Client: The target is a VapC family toxin from a type II toxin-antitoxin system of Ignavibacteria.

Target sequence: MNELVIDTNIFIYALDKNSMFNKISSDLLTGNDNALFTTTKNISEIFAITSKLNVSRTLINRFYAEVKLNIGILFPSNQSLEIFERLIKKYKPIGNRVYDFEIVSIMLSYDIKQIATFNKKDFVEIEEIKLLAL

Starting minibinder sequence: MSDSDSSRSARGLYERVRRAAAENGETFEEARERLRSVFEDFQEELDAASSSSSSSLSLEDLLDELRR

Consultant: All structures and effects here come from computation, not from experiment.

Client: The first step on the binder is Ala10→Pro/Ser55→Ala. What happens?

Consultant: The pair is predicted to be harmful, so the starting design remains the incumbent. Pro10 keeps alanine's contacts with target Phe37 and Ile112 and adds Glu3 and Tyr110, but proline may strain the binder's second helix. Loop position 55 has no lasting target contact either way.

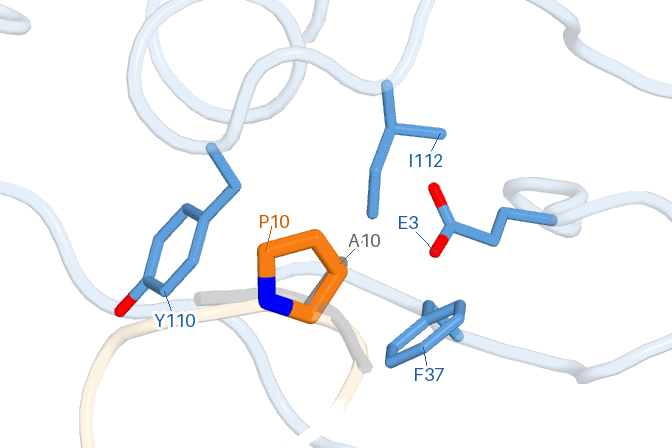
Ala10→Pro, with the old side chain gray, the new one orange, and target Glu3, Phe37, Tyr110 and Ile112 blue. Only one of the repeated predictions is pictured each time, with dashes for its possible hydrogen bonds; some don't hold up in repeat predictions, and the text doesn't count them.

Client: What about Arg11→Tyr/Phe42→Tyr?

Consultant: This step is predicted to be harmful. Phe42, on the binder's third helix, sits among target Leu15, Thr50, Leu53, Val55, Leu59, Ile60 and Phe63. Tyrosine loses Phe63, and its hydroxyl may suit this greasy pocket poorly. Position 11 also loses a glancing touch on target Glu3, so the cause is uncertain.

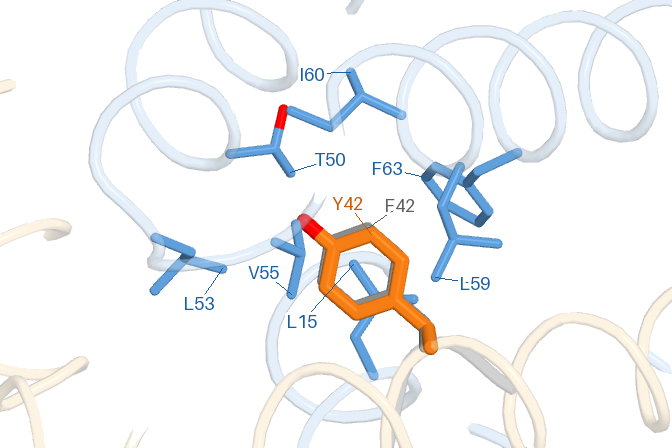
Phe42→Tyr among target Leu15, Leu53, Val55, Leu59 and Phe63.

Client: And Arg34→Val/Arg68→His?

Consultant: Harmful, according to the prediction. Val34 still rests against target Glu66 but cannot form arginine's salt bridge, while His68 gives up the bridge to target Asp100. Lost charge pairing is the likely cost.

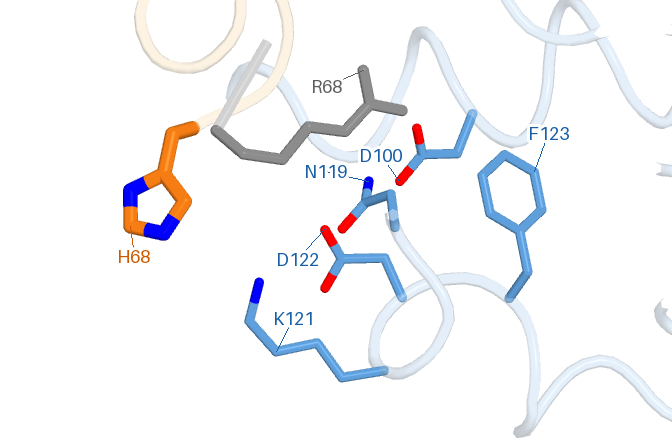
Arg68→His with target Asp100, Asn119 and Asp122.

Client: How does Tyr14→Trp/Leu63→Gln fare?

Consultant: It is predicted to be harmless but no improvement, so it is not kept. Trp14 retains target Met1, Ala35 and Phe37 and adds Leu36, while Gln63 loses target Tyr13 and Ile49. A gain could be offsetting a loss.

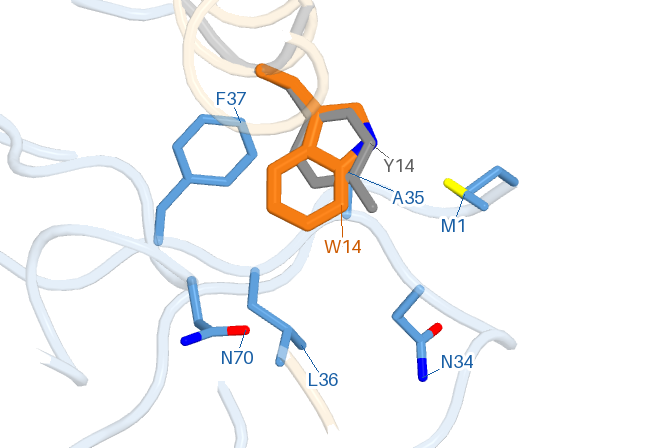
Tyr14→Trp beside target Met1, Ala35, Leu36 and Phe37.

Client: What does Ser58→Thr do?

Consultant: The predicted effect is neutral, and the incumbent stays. Neither side chain at this loop position holds on to the target, and contact shifts elsewhere bring no net benefit.

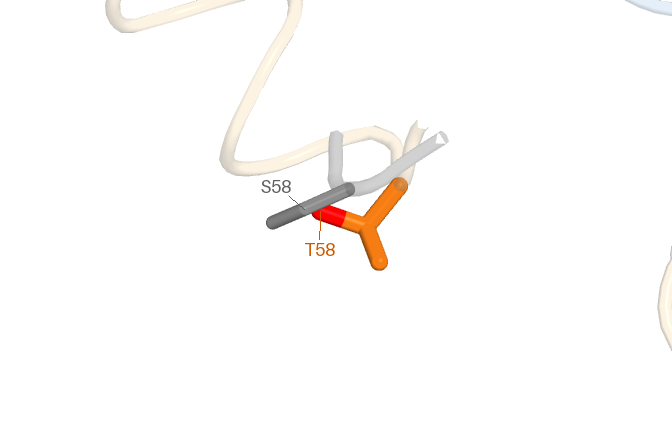
Ser58→Thr, with no target residue near enough to draw.

Client: And Tyr14→Thr?

Consultant: That swap is predicted to be harmful. Tyrosine lies against target Met1, Ala35 and Phe37, whereas threonine only grazes the latter two. It seems too short to cover this patch.

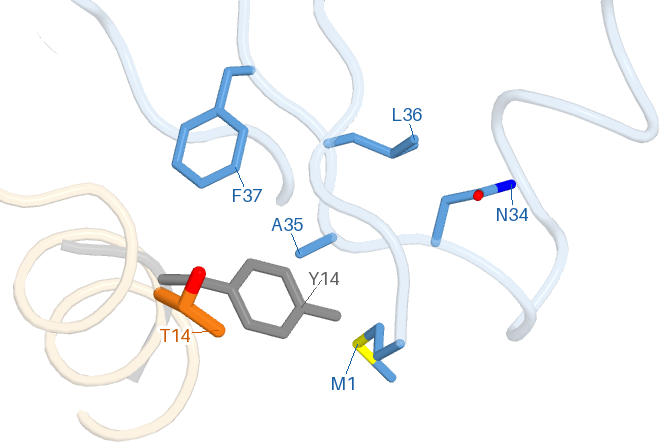
Tyr14→Thr near target Met1, Ala35 and Phe37.

Client: What comes of Asp47→Ala?

Consultant: It is predicted to be harmless, though it is not adopted. The third helix loses its hydrogen bond to target Asn18, while binder Arg36 and Arg67 make new ones. That bond appears dispensable or replaceable.

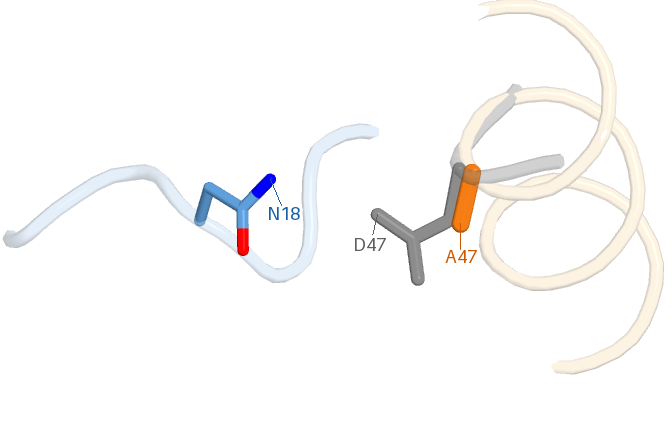
Asp47→Ala beside target Asn18.

Client: How about Leu13→Asn/Leu46→Met?

Consultant: Together they are predicted to be harmful. Asn13 stays on target Phe37 and Gly72 and adds a hydrogen bond to the Ile73 backbone. However, Met46 loses target Leu53, and binder Gln43 lets go of target Ala14 and Leu15. New polar contacts may not repay the lost hydrophobic fit.

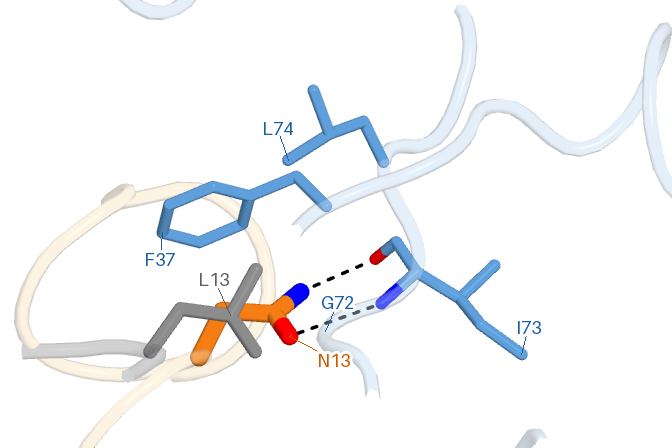
Leu13→Asn with target Phe37, Gly72, Ile73 and Leu74.

Client: What happens with Tyr14→Ile?

Consultant: The prediction is a harmful effect. Isoleucine keeps target Ala35 and Phe37 but, like threonine, misses Met1. Tyrosine and tryptophan both reach it, which suggests that this site favors a large aromatic ring.

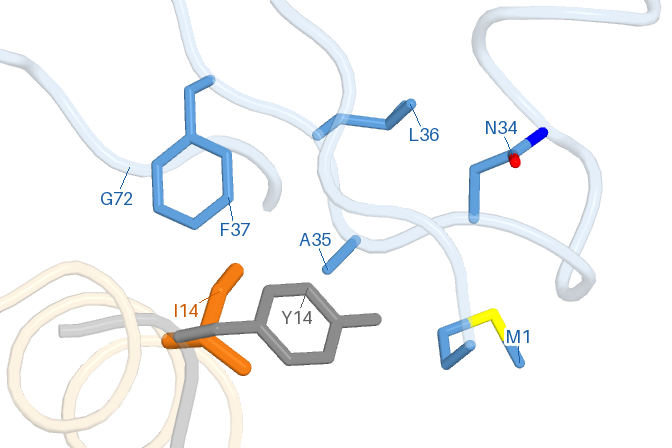
Tyr14→Ile near target Met1, Ala35 and Phe37.

Client: And Arg8→Lys/Glu29→Ile?

Consultant: This pair is predicted to be harmful. Lys8, in the first helix, preserves the charge but loses arginine's contact with target Tyr110, perhaps because it lacks the flat guanidinium group that lies well against rings. Position 29 only brushes target Asn32 before and after.

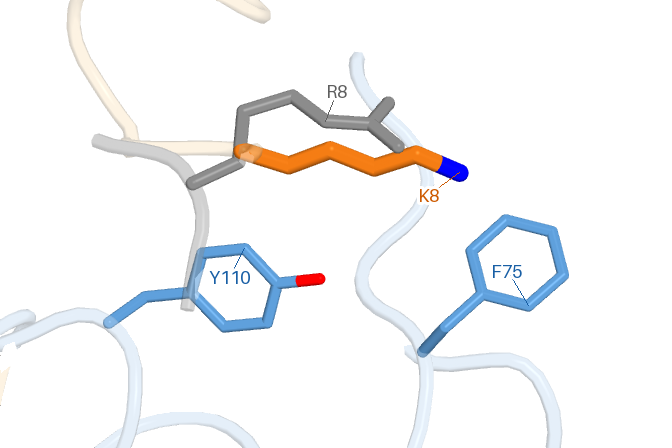
Arg8→Lys with target Phe75 and Tyr110.

Client: What about Glu33→Ala/Leu59→Pro?

Consultant: This step is predicted to be helpful and becomes the incumbent. Pro59 keeps target Asp16 and Leu53 while losing Ile12. Binder Leu62 now reaches target Leu53, and binder Arg68 hydrogen-bonds to target Thr8. Proline often suits the start of a helix and may settle the fourth one here. Position 33 has no stable target contact, but its contribution cannot be excluded.

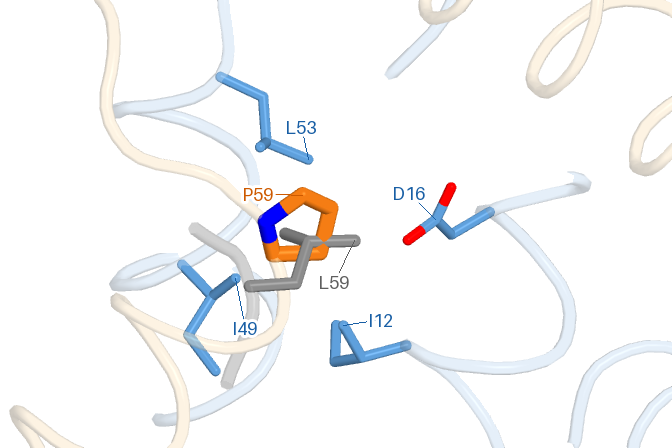
Leu59→Pro among target Ile12, Asp16, Ile49 and Leu53.

Client: On that incumbent, what does Gln43→Val/Leu46→Asn do?

Consultant: It is predicted to be very harmful. Valine cannot make glutamine's hydrogen bond to the backbone of target Ala14, and Asn46 loses target Asp16 and Leu53, keeping only Val55. The third helix probably suffers from losing a polar anchor and hydrophobic cover together.

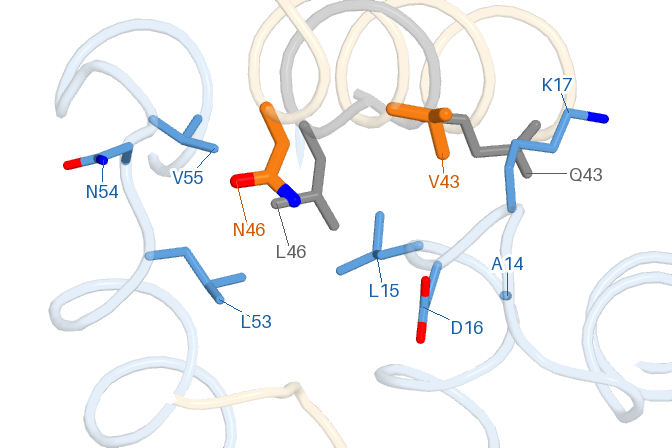
Gln43→Val/Leu46→Asn with target Ala14, Asp16, Leu53 and Val55.

Client: And Leu62→Ala/Leu63→Phe?

Consultant: These swaps are predicted to be harmful. Ala62 scarcely reaches target Ile49, Lys52 and Leu53, which leucine covers, and Phe63 trades target Tyr13 for Thr8. Binder Arg68 also loses its salt bridge to target Asp7. Extra bulk at one position apparently cannot replace what its neighbor gives up.

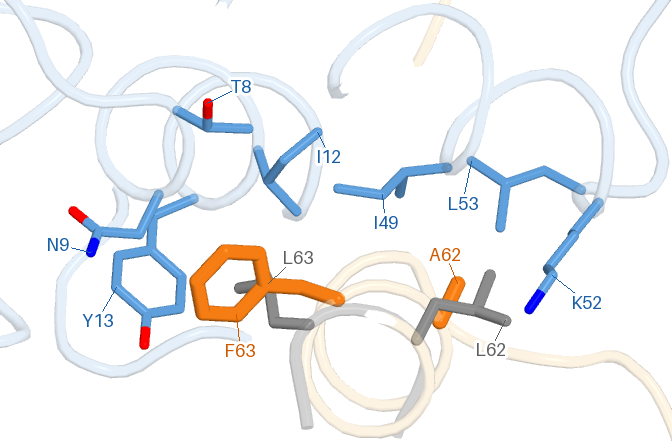
Leu62→Ala/Leu63→Phe near target Thr8, Tyr13, Ile49, Lys52 and Leu53.

Client: How does Leu63→Asp/Glu65→Lys turn out?

Consultant: Severely harmful, the prediction says. Asp63 leaves leucine's site on target Asn9, Ile12, Tyr13 and Ile49, bonding to Asn119 but approaching the like-charged Asp122. Lys65 loses the salt bridge to target Lys52. Both swaps plausibly introduce repulsion.

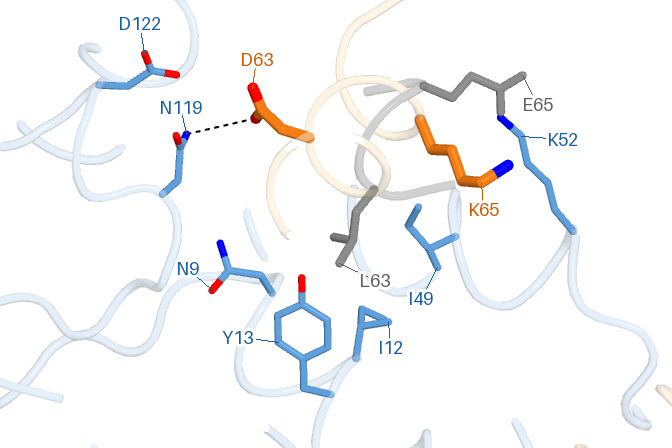
Leu63→Asp/Glu65→Lys with target Ile12, Ile49, Lys52, Asn119 and Asp122.

Client: What about Ala10→Pro alone?

Consultant: By itself it is predicted to be harmful. Proline again adds target Glu3 and Tyr110, while distant binder Arg68 loses target Thr8 and Glu45. The local contacts do not explain the result, though proline's rigid backbone may fit this helical position badly.

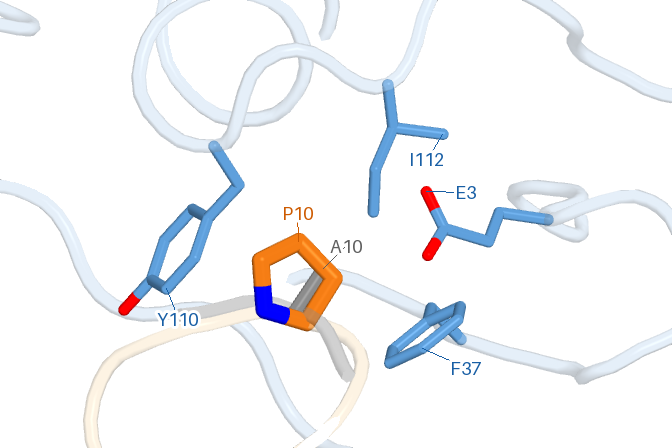
Ala10→Pro beside target Glu3, Phe37, Tyr110 and Ile112.

Client: And Asn24→Asp/Leu57→Ala?

Consultant: The step is predicted to be harmful. Position 24 loses a faint touch on target Leu69, and loop position 57 merely skims target Leu53 either way. The contacts offer no clear explanation.

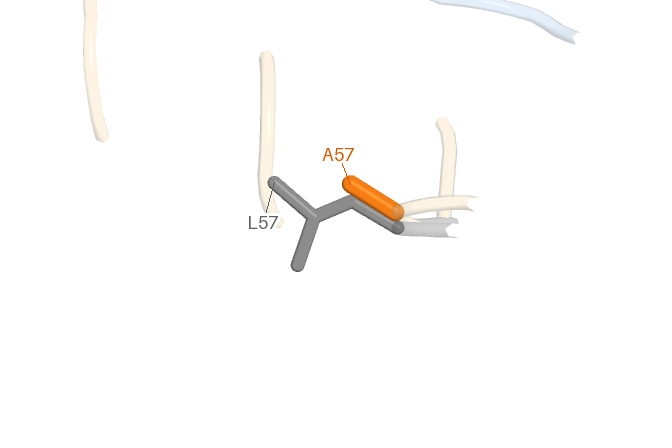
Leu57→Ala, with no target residue close enough to show.

Client: What comes of Ala20→Arg/Leu35→Phe?

Consultant: The pair is predicted to be helpful, and both swaps join the incumbent. Where alanine hardly meets target Leu69, Arg20 lies against it and hydrogen-bonds to the backbone of target Lys68. Phe35 keeps target Glu66 and Asn70 and exchanges Thr30 for Leu29, Val67 and Ile71, seemingly filling a hydrophobic recess. Either swap, or both, could be responsible.

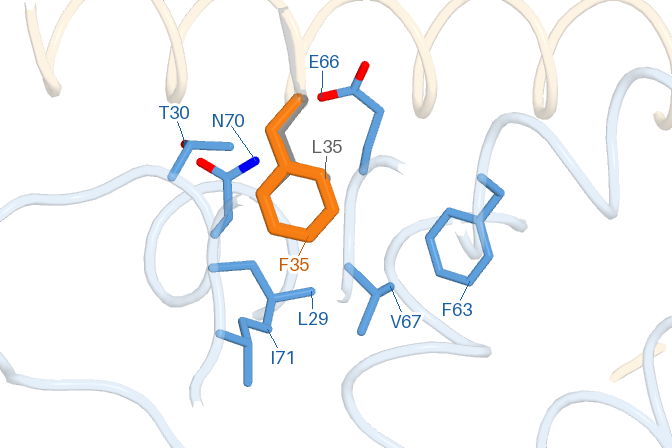
Leu35→Phe among target Leu29, Glu66, Val67, Asn70 and Ile71.

Client: From there, what does Phe39→Leu do?

Consultant: It is predicted to be helpful and is carried forward. Leucine keeps target Ala14, Ser26 and Phe63 while releasing Leu29 and Thr30. Further along the helix, binder Phe42, Leu46 and Asp47 regain target Phe63, Asp16 and Asn18, respectively. With Phe35 a turn away, a smaller side chain may let the helix seat better.

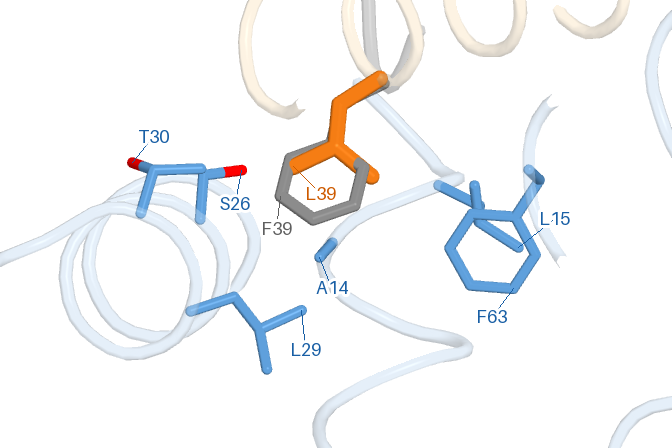
Phe39→Leu with target Ala14, Ser26, Leu29, Thr30 and Phe63.

Client: And Glu29→Pro?

Consultant: It is predicted to be harmless, with no gain, so the incumbent stands. Position 29 loses only a marginal touch on target Asn32. Elsewhere, binder Arg32 gains a hydrogen bond to target Asn70, while binder Arg8 loses target Tyr110.

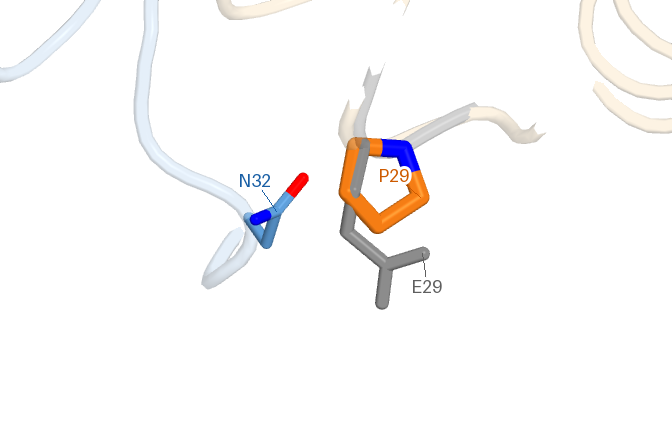
Glu29→Pro near target Asn32.

Client: Which design is best overall?

Consultant: The one carrying Ala20→Arg/Glu33→Ala/Leu35→Phe/Phe39→Leu/Leu59→Pro. It is predicted to be far better than the start, with a confidently modelled interface.

Final sequence: MSDSDSSRSARGLYERVRRRAAENGETFEEARARFRSVLEDFQEELDAASSSSSSSLSPEDLLDELRR

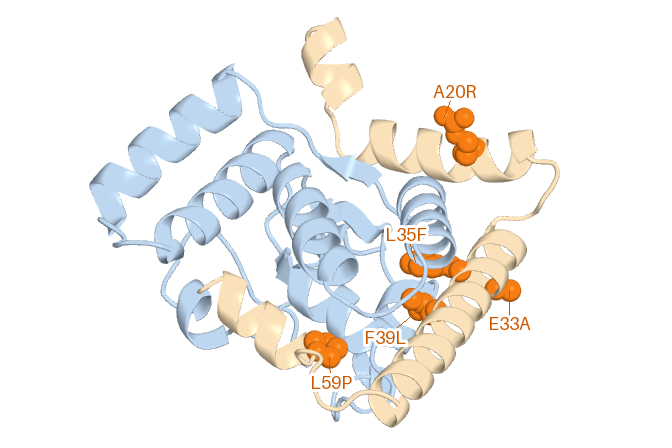
The whole final complex, with the target pale blue, the binder pale orange, and side chains that differ from the start as orange spheres.

Client: So what does this target want from a binder?

Consultant: The predictions favor a hydrophobic face on the binder's third helix, made of Phe35, Val38, Leu39, Phe42 and Leu46. Fit seems to matter more than bulk, since leucine beats phenylalanine at 39 with Phe35 present. Alongside, Gln43 bonds to the target backbone.

On the second helix, they favor alanine at 10, leucine at 13 and a large aromatic at 14, all around target Phe37, with Arg20 reaching target Leu69. On the fourth, they favor Pro59 followed by leucines at 62 and 63 against target Ile49. Around the edge, binder Arg8 meets target Tyr110, and binder Arg34, Glu65 and Arg68 pair with target Glu66, Lys52 and Asp100. Many of these preferences rest on paired swaps and remain tentative.

The predictions argue most directly against proline at 10 and smaller, branched residues at 14. They also disfavor a hydroxyl on the ring at 42, and the largest setbacks come when a contacting leucine turns polar or charged while a nearby hydrogen bond or salt bridge is removed.